Scientist: What surface does this minibinder cover on its target, shikimate kinase from Lactobacillaceae?

The target sequence is: MKTILVGFMGTGKTTIGELLAQNLQVPHFDLDQVIVEQTGWTINQLFERFGEKFFRNLEHQLLLDHLNKDGVLSTGGGTPVMNDNLTSLKQSQVPVVLLEASIETIFKRVSNNQTRPLVNQLNFQQLAKLKQQRSSRYYACADLVIATDDLSPTQISAKINRFLKQIKN

The starting binder is: PTEAELMEEIRRIGRRLARQPGGSFLSAIRFFFAAAVAIIDNNPVDPQEFFQQAFDAFLAAYREEQRRLAQ

Modelled complex:
């Protein structure tokens, strides 16, 4: 991978990942989309029928598989929460970029998107608590942190591309 | 068929997919899911318990076969 995008839901990981991959002329991979495509099941269905433990094991195996590919990888909001995933992200030589957004921005985007498991039924306080609980894991694996609330996708992609050029040297 | 027999079938699928010319880990996952879902739907097994064990057995068999082929 050229880079891996992490962050809470509603921070634009997929949108930014697609644009960045286009600019770098490499494939874009979305880890949740890969899971859905390979299983034929939605994330909610996988949790409900097969359980979270199985889902996180599958996610970990697909993360490991994608670390060795060329591209831009967008992860799920829960990916760094699982200890083996966090360890793999920290030990990987692949640059990890954390996309941050305010809880207000996240709540608005999540309230309008009902395809995510576990978080679609949360009120504002529960969502803020979940974000707070996960935050240390995002920062623990991140090599760059970008606050996205007031930046365009093009500006964010440009910041990431500049960072990738700096560390390449 | 017993759960032990079903697990051995999963292991055979894993080994076969590891030998597949032009096959990938992603295509192997797709086949595993189709096979495991079919087993769950047609046999009296606990879905979550069976799927976790089957995935572990599949991965072990697939990766062991890849290591054997790399020698």
């Amino acid at each position: 991978m050229k880079t891996i995008l992490v962050g809470f839901m509603g921070t634009g990981k997929t949108t930014i990942g697609e644009l960045l991959a286009q600019n770098l002329q490499v494939p874009h991979f979305d880890l949740d989309q890969v899971i859905v495509e390979q299983t034929g099941w939605t994330i909610n269905q996988l949790f409900e029928r097969f359980g979270e433990k199985f889902f996180r094991n599958l996610e970990h195996q697909l993360l490991l598989d994608h670390l060795n590919k060329d591209g831009v990888l967008s992860t799920g909001g829960g990916t760094p929460v699982m200890n083996d995933n966090l360890t793999s992200l920290k030990q990987s030589q692949v640059p990890v970029v954390l996309l941050e957004a305010s809880i207000e921005t996240i709540f608005k985007r999540v309230s309008n998107n009902q395809t995510r498991p576990l978080v679609n039924q949360l009120n504002f306080q529960q969502l803020a608590k979940l974000k707070q609980q996960r935050s240390s894991r995002y920062y623990a694996c991140a090599d760059l942190v970008i606050a996205t609330d007031d930046l365009s996708p093009t500006q964010i992609s440009a910041k990431i591309n500049r960072f990738l050029k700096q560390i390449k040297n | 068929p017993t759960e032990a027999e079903l697990m051995e079938e999963i292991r055979r699928i894993g080994r076969r997919l590891a030998r597949q010319p032009g096959g990938s880990f992603l295509s192997a996952i797709r086949f595993f899911f189709a096979a495991a879902v079919a087993i769950i739907d047609n046999n009296p097994v606990d879905p979550q318990e069976f799927f976790q064990q089957a995935f572990d057995a599949f991965l072990a068999a697939y990766r062991e076969e890849q290591r054997r082929l790399a020698q």

Colleague: A mostly helical patch, where the target's Trp41, Leu46, Phe50, Phe54 and Leu58 offer hydrophobic surface alongside polar residues such as Arg49, Asn57 and Gln61. The binder's second and third helices lie against it. All structures and binding effects here are computed, not measured, and may be mistaken. Each mutant is compared with the parent sequence, meaning the best design so far.

Scientist: What happens with binder Phe51 to Trp?

Colleague: Phe51, in helix 3, rests against the target's Phe50 and Phe54. Predicted affinity is about the same, so Phe stays. Trp keeps both partners, while contacts elsewhere with target Trp41, Leu58 and Leu62 are lost. The larger ring seems to fit without offering a net advantage.

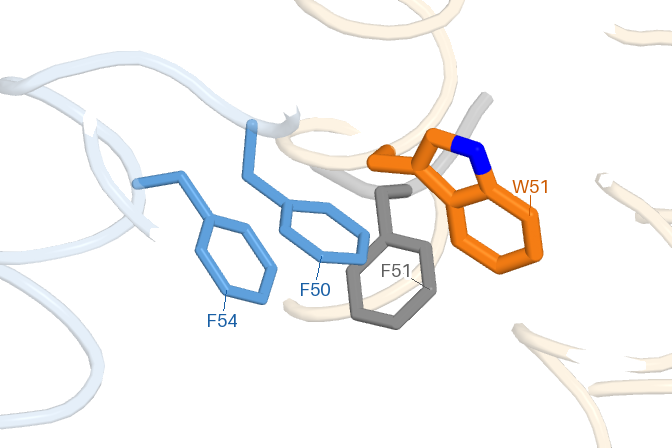
Phe51 to Trp beside target Phe50 and Phe54, with the old side chain gray, the new one orange and target residues blue. The close-ups each come from a single predicted structure, whose polar contacts are dashed; only those that persist from model to model count as bonds in the text.

Scientist: And Ile29 to Trp together with Phe33 to Leu?

Colleague: Both are in helix 2. Ile29 touches target Leu58, and Phe33 nestles among target Thr39, Trp41, Leu46, Phe50 and Phe54. The mutant scores far below the parent sequence and has no reliable bound arrangement. Crowding at 29 or poorer filling at 33 could be responsible.

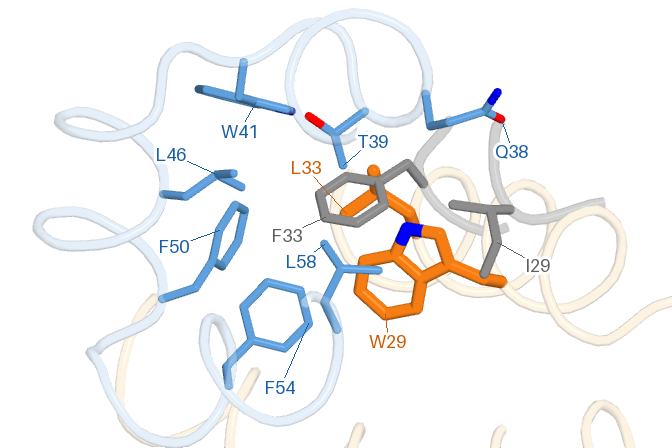
Ile29 to Trp and Phe33 to Leu, with target residues including Trp41, Phe50, Phe54 and Leu58.

Scientist: What about Phe55 to Thr?

Colleague: From helix 3, Phe55 spans the target's Phe54, Asn57, Leu58 and Gln61. Predicted affinity decreases sharply, and the binder's placement becomes uncertain. A short, polar, branched side chain probably cannot cover what the ring covers.

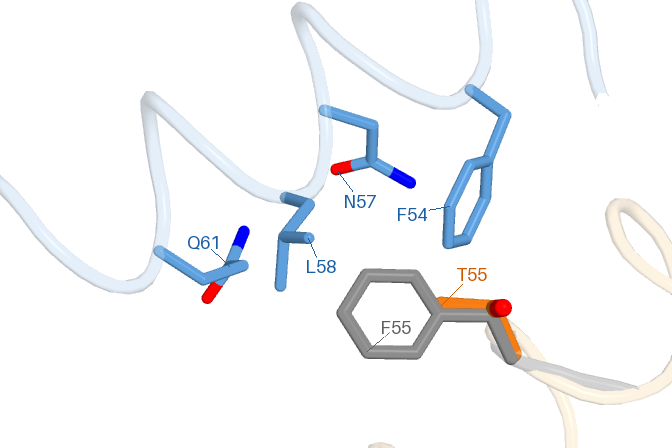
Phe55 to Thr, laid onto the parent's pose, beside target Phe54, Asn57, Leu58 and Gln61.

Scientist: How does Phe33 to His fare?

Colleague: This replaces the ring lying among target Trp41, Leu46, Phe50 and Phe54. The modelled interaction gets much weaker, with no dependable pose. His is aromatic too, but smaller and more polar, and these hydrophobic neighbours probably leave its nitrogens short of hydrogen-bond partners.

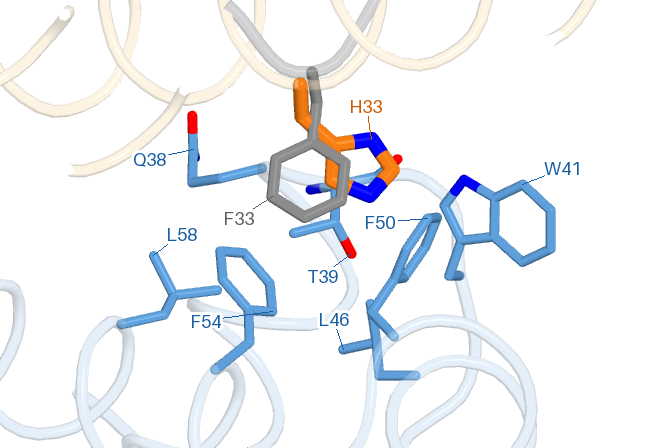
Phe33 to His, laid onto the parent's pose, with target residues including Trp41, Leu46, Phe50 and Phe54.

Scientist: Take Phe55 to Val with Leu59 to Met.

Colleague: Phe55 covers the target around Phe54 and Leu58, while Leu59, a helical turn along, leans on target Gln61. The pair is predicted to diminish binding greatly, and its contacts cannot be trusted. Val is hydrophobic but may lack the reach, though Met could also contribute.

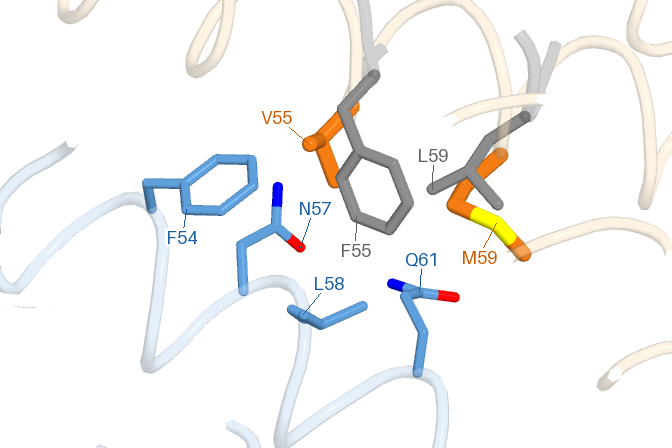
Phe55 to Val and Leu59 to Met beside target Phe54, Asn57, Leu58 and Gln61.

Scientist: What do Phe31 to Gln and Gln52 to Ser do?

Colleague: Phe31, in helix 2, has no consistent target contact, and Gln52, in helix 3, lies against target Lys53. Predicted affinity increases, and both changes enter the parent sequence. Gln31 also lacks a steady partner and Ser52 only grazes Lys53, so the contacts don't explain the gain, and neither change can be credited alone.

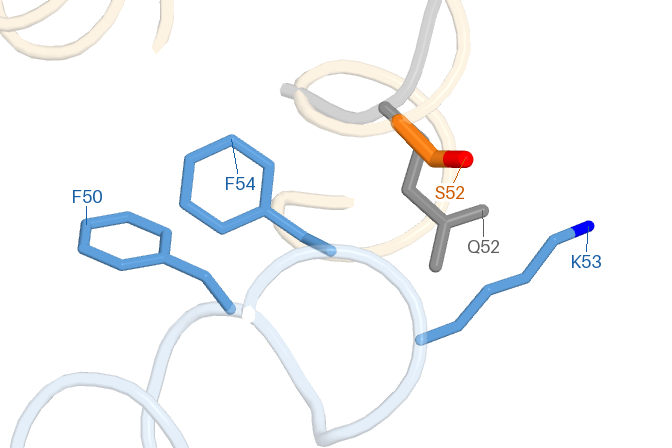
Gln52 to Ser beside target Phe50, Lys53 and Phe54.

Scientist: On that background, what about Phe55 to Met?

Colleague: Phe55's partners are target Phe54, Asn57, Leu58 and Gln61. This mutant scores below the parent sequence. Met keeps all but Asn57, and binder Ile29 loses touch with target Leu58. A long, flexible hydrophobic chain seems only a partial substitute for the broad ring.

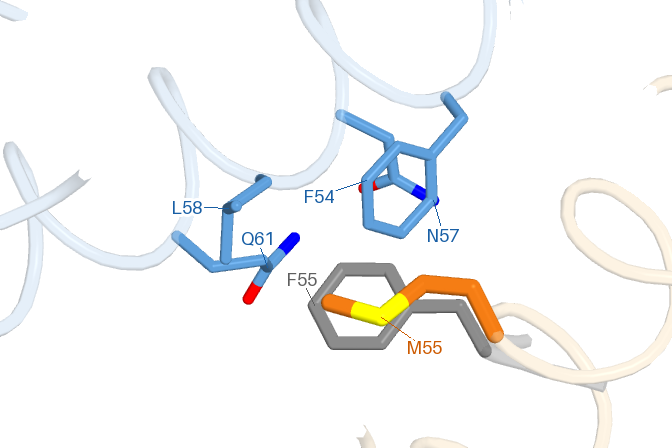
Phe55 to Met beside target Phe54, Asn57, Leu58 and Gln61.

Scientist: And Phe25 to Glu plus Leu26 to Glu?

Colleague: In helix 2, Phe25 meets target Gln61 and Asp65, and Leu26 meets target Gln38 and His66. The modelled interaction gets far weaker, leaving no credible placement. Trading a ring for a negative charge near Asp65 is a plausible cause, but this pair doesn't isolate it.

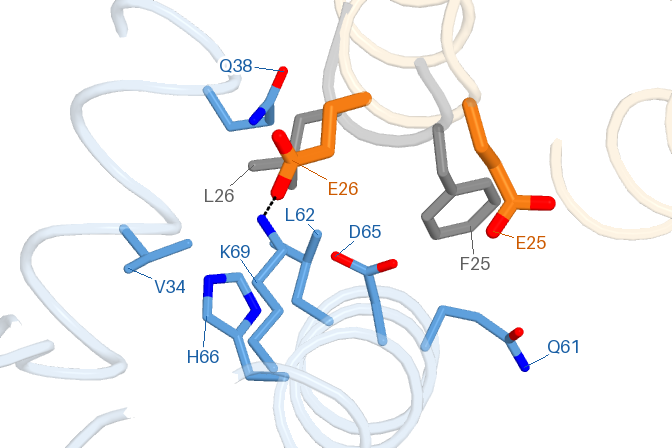
Phe25 to Glu and Leu26 to Glu, with target residues including Gln38, Gln61, Asp65 and His66.

Scientist: What about Gly23 to Ile?

Colleague: Gly23 sits in a binder loop with no regular target partner. The change is predicted to boost binding and is carried forward. Ile makes no steady contact either, so the interface offers no explanation. It might restrict the loop's flexibility, but that is conjecture.

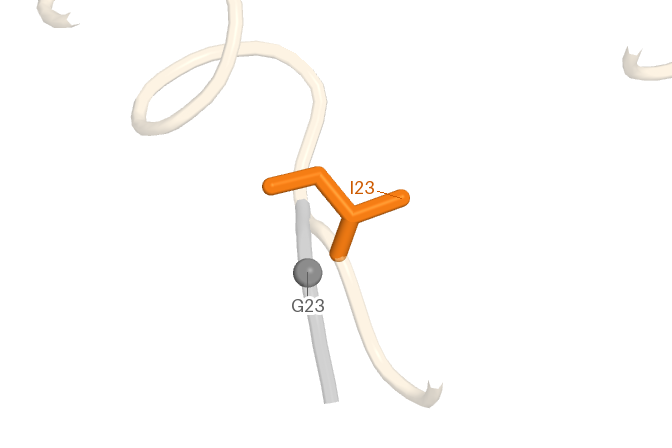
Gly23 to Ile, with no target residue close enough to draw.

Scientist: How about Phe32 to Leu with Leu59 to Phe?

Colleague: Phe32, in helix 2, just brushes target Phe54, and Leu59 rests on target Gln61. Predicted affinity decreases steeply, and no reliable complex emerges. The new ring at 59 may be too bulky, or Phe32 may support the binder's own fold.

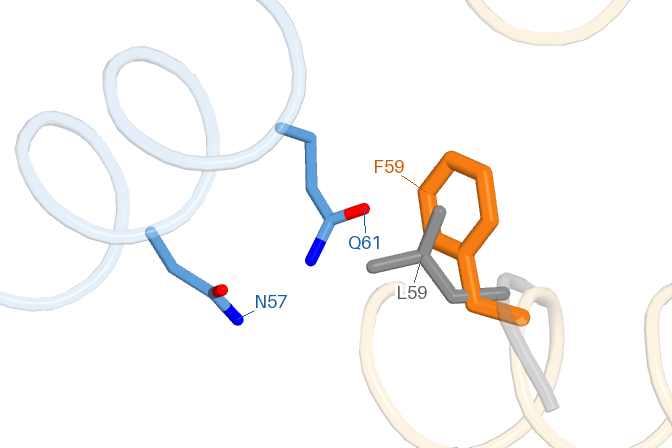
Leu59 to Phe beside target Asn57 and Gln61.

Scientist: And Phe33 to Tyr?

Colleague: Phe33 occupies the target pocket lined by Thr39, Trp41, Leu46, Phe50 and Phe54. The mutant scores far below the parent sequence, with its pose in doubt. Tyr adds only a hydroxyl, so, taken with His, this suggests a snug pocket that disfavors polar groups.

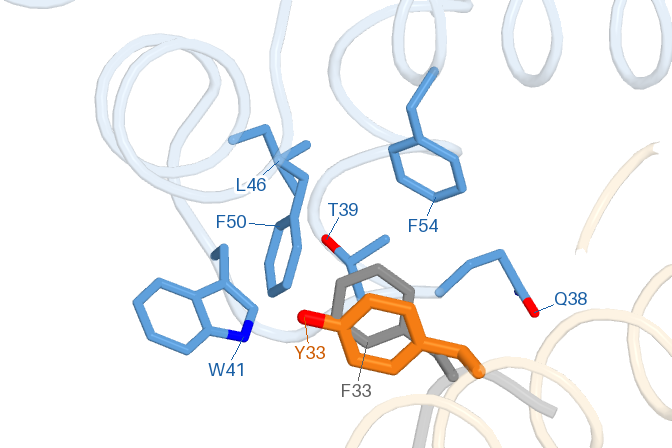
Phe33 to Tyr beside target Gln38, Thr39, Trp41, Leu46, Phe50 and Phe54.

Scientist: What follows from Asp56 to Tyr and Leu59 to Lys?

Colleague: Along helix 3, Asp56 hydrogen-bonds to target Asn57, and Leu59 contacts target Gln61. Together the changes are predicted to diminish binding severely, and the binder cannot be placed with confidence. Losing the hydrogen bond, putting a charge in place of Leu, or both could account for it.

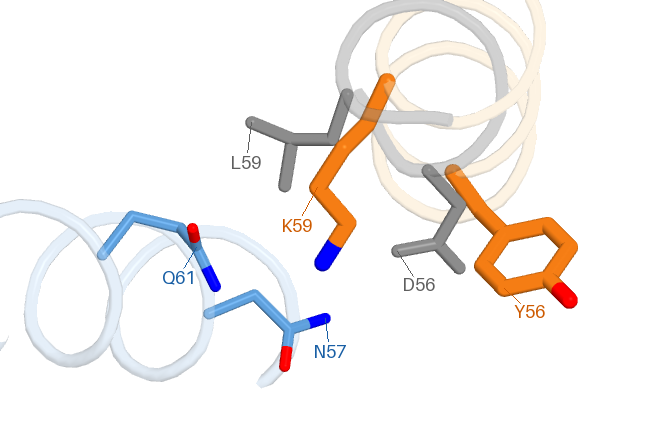
Asp56 to Tyr and Leu59 to Lys beside target Asn57 and Gln61.

Scientist: Further along that helix, Tyr62 to Trp with Arg63 to Lys?

Colleague: Tyr62 has no stable target contact, whereas Arg63 hydrogen-bonds to target Gln61. The modelled interaction gets weaker. Trp finds no partner, and the shorter Lys hardly reaches Gln61. The missing hydrogen bond is a likely reason, although an effect of Trp isn't excluded.

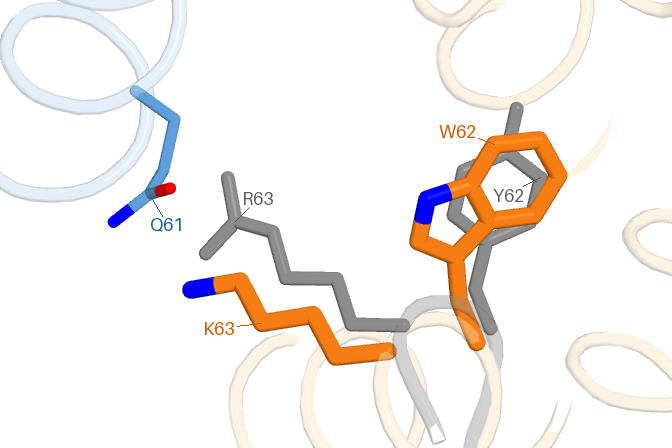
Tyr62 to Trp and Arg63 to Lys, with target Gln61.

Scientist: What about Phe51 to Met?

Colleague: Phe51 is the ring against target Phe50 and Phe54. Predicted affinity increases greatly, and Met51 joins the parent sequence. It keeps both partners, and binder Pro47 now settles against target Arg49. Flexible Met may conform to those aromatic rings better than rigid Phe or Trp, letting helix 3 seat more closely.

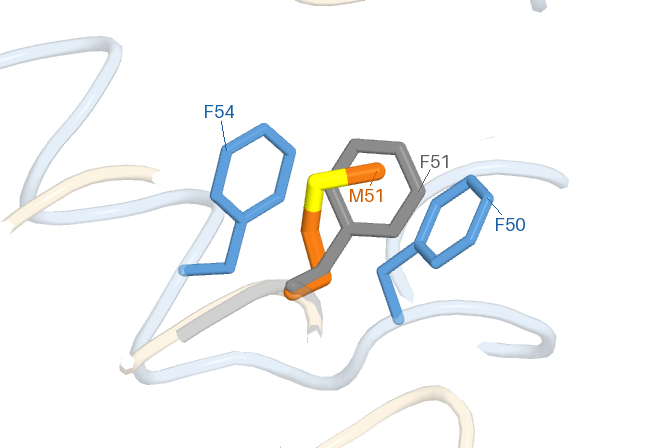
Phe51 to Met beside target Phe50 and Phe54.

Scientist: And Phe25 to Leu with Phe33 to Ala?

Colleague: Phe25 lies on target Gln61 and Asp65, and Phe33 fills the hydrophobic pocket. This mutant scores far below the parent sequence. Leu25 retains only Asp65, and Ala33 only target Trp41. Binder Leu26 and Val37 pick up target Leu62 and Trp41 respectively, but the Pro47 contact disappears. An underfilled pocket fits the other results at 33, though Leu25 may share the blame.

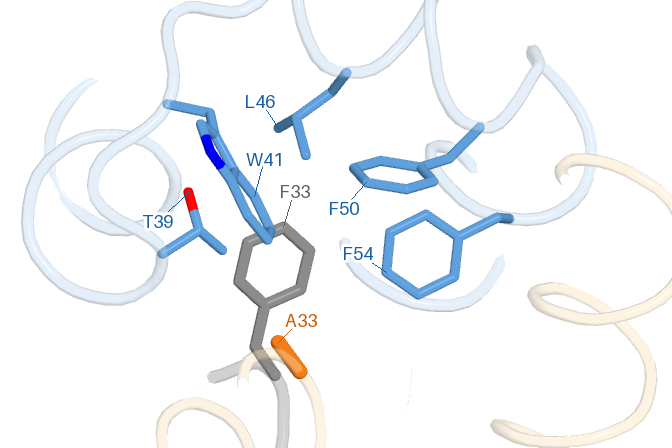
Phe33 to Ala beside target Thr39, Trp41, Leu46, Phe50 and Phe54.

Scientist: How does Arg30 to Lys compare?

Colleague: Arg30, in helix 2, hydrogen-bonds to target Gln38. Predicted affinity is essentially unchanged, and Arg stays. Lys only skims target Glu37 and Gln38, suggesting that this hydrogen bond contributes little.

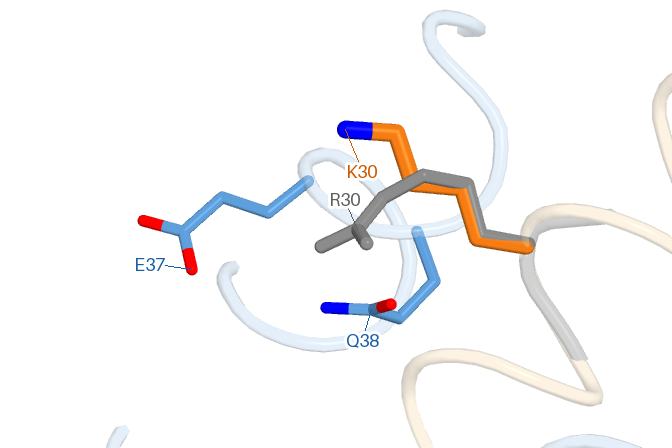
Arg30 to Lys beside target Glu37 and Gln38.

Scientist: And Gln48 to Glu?

Colleague: Gln48, early in helix 3, touches target Phe50 and Gly51. The mutant scores level with the parent sequence and isn't kept. Glu has nearly the same shape and makes the same contacts, so the charge appears to matter little here.

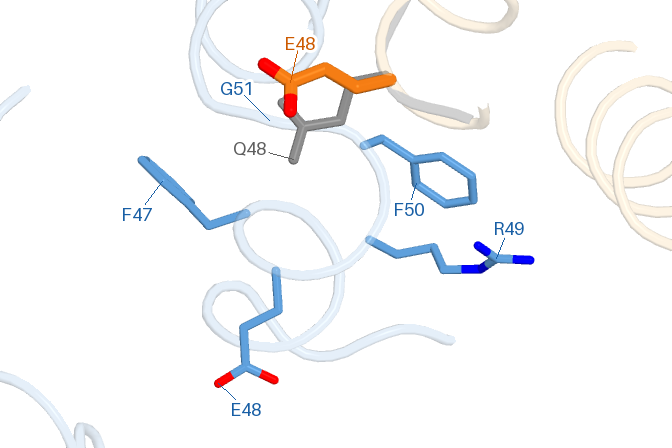
Gln48 to Glu beside target Phe47, Glu48, Arg49, Phe50 and Gly51.

Scientist: What does Leu26 to Glu do alone?

Colleague: Leu26 lies against target Gln38 and His66. The modelled interaction holds about steady, so Leu remains. Glu keeps those contacts and forms a salt bridge with target Lys69, but sits near the like-charged target Asp65, and the effects may cancel. This points to Phe25 to Glu, or the combination, as the trouble in the earlier pair, although the parent sequence has since changed.

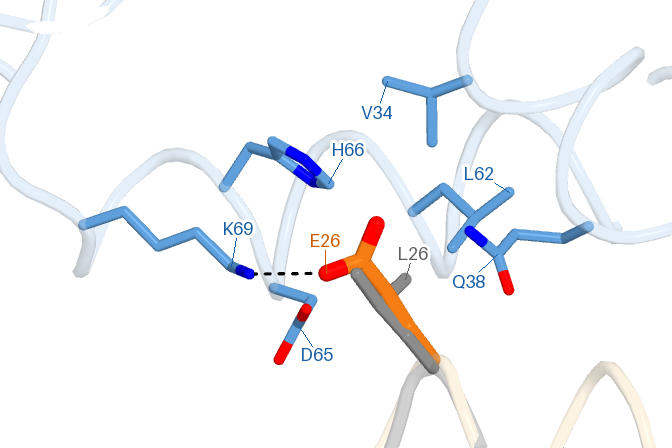
Leu26 to Glu, with target residues including Gln38, Asp65, His66 and Lys69.

Scientist: And Gln53 to Arg?

Colleague: Gln53, in helix 3, has no persistent target contact. Predicted affinity stays about the same, and Gln is retained. Arg finds no partner either, probably because this position lies outside the interface.

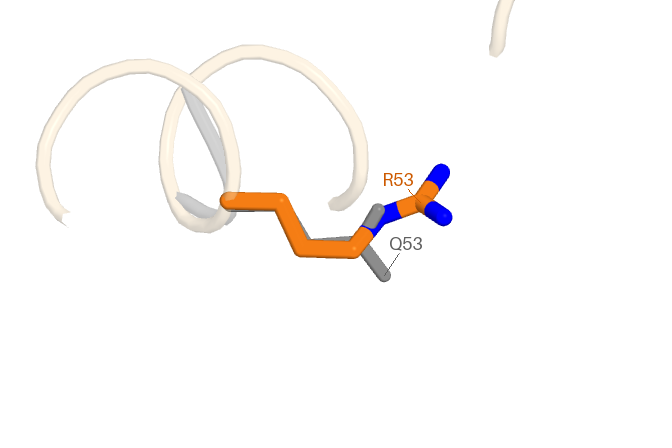
Gln53 to Arg, with no target residue close enough to draw.

Scientist: Which design comes out best overall?

Colleague: The one carrying Gly23 to Ile, Phe31 to Gln, Phe51 to Met and Gln52 to Ser. It scores far above the starting binder, and its interface is predicted with confidence.

Its sequence is: PTEAELMEEIRRIGRRLARQPGISFLSAIRQFFAAAVAIIDNNPVDPQEFMSQAFDAFLAAYREEQRRLAQ

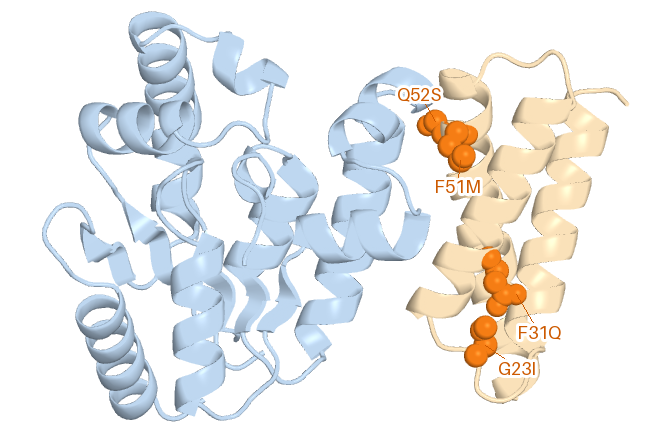
The whole final complex, with the target pale blue, the binder pale orange and side chains that differ from the start as orange spheres.

Scientist: So what does this target want from a binder?

Colleague: The predictions favor closely fitted hydrophobic side chains at the centre. On the binder, that means Phe33 in the pocket by target Trp41, Phe55 across target Phe54 and Leu58, and flexible Met51, in preference to a ring, against target Phe50 and Phe54.

Around these, they favor keeping binder Phe25, Ile29 and Leu59 for packing, and Asp56 and Arg63 for hydrogen bonds to target Asn57 and Gln61, though that evidence comes from paired changes. Binder Asp41 forms a salt bridge with target Arg49, but its importance is untested. Binder Ile23 and the Gln31 and Ser52 pair are favored for reasons the contacts don't reveal, while positions 26, 30, 48 and 53 tolerate the single changes tried. Above all, the predictions favor avoiding smaller or more polar replacements for binder Phe33 and Phe55, even an added hydroxyl at 33.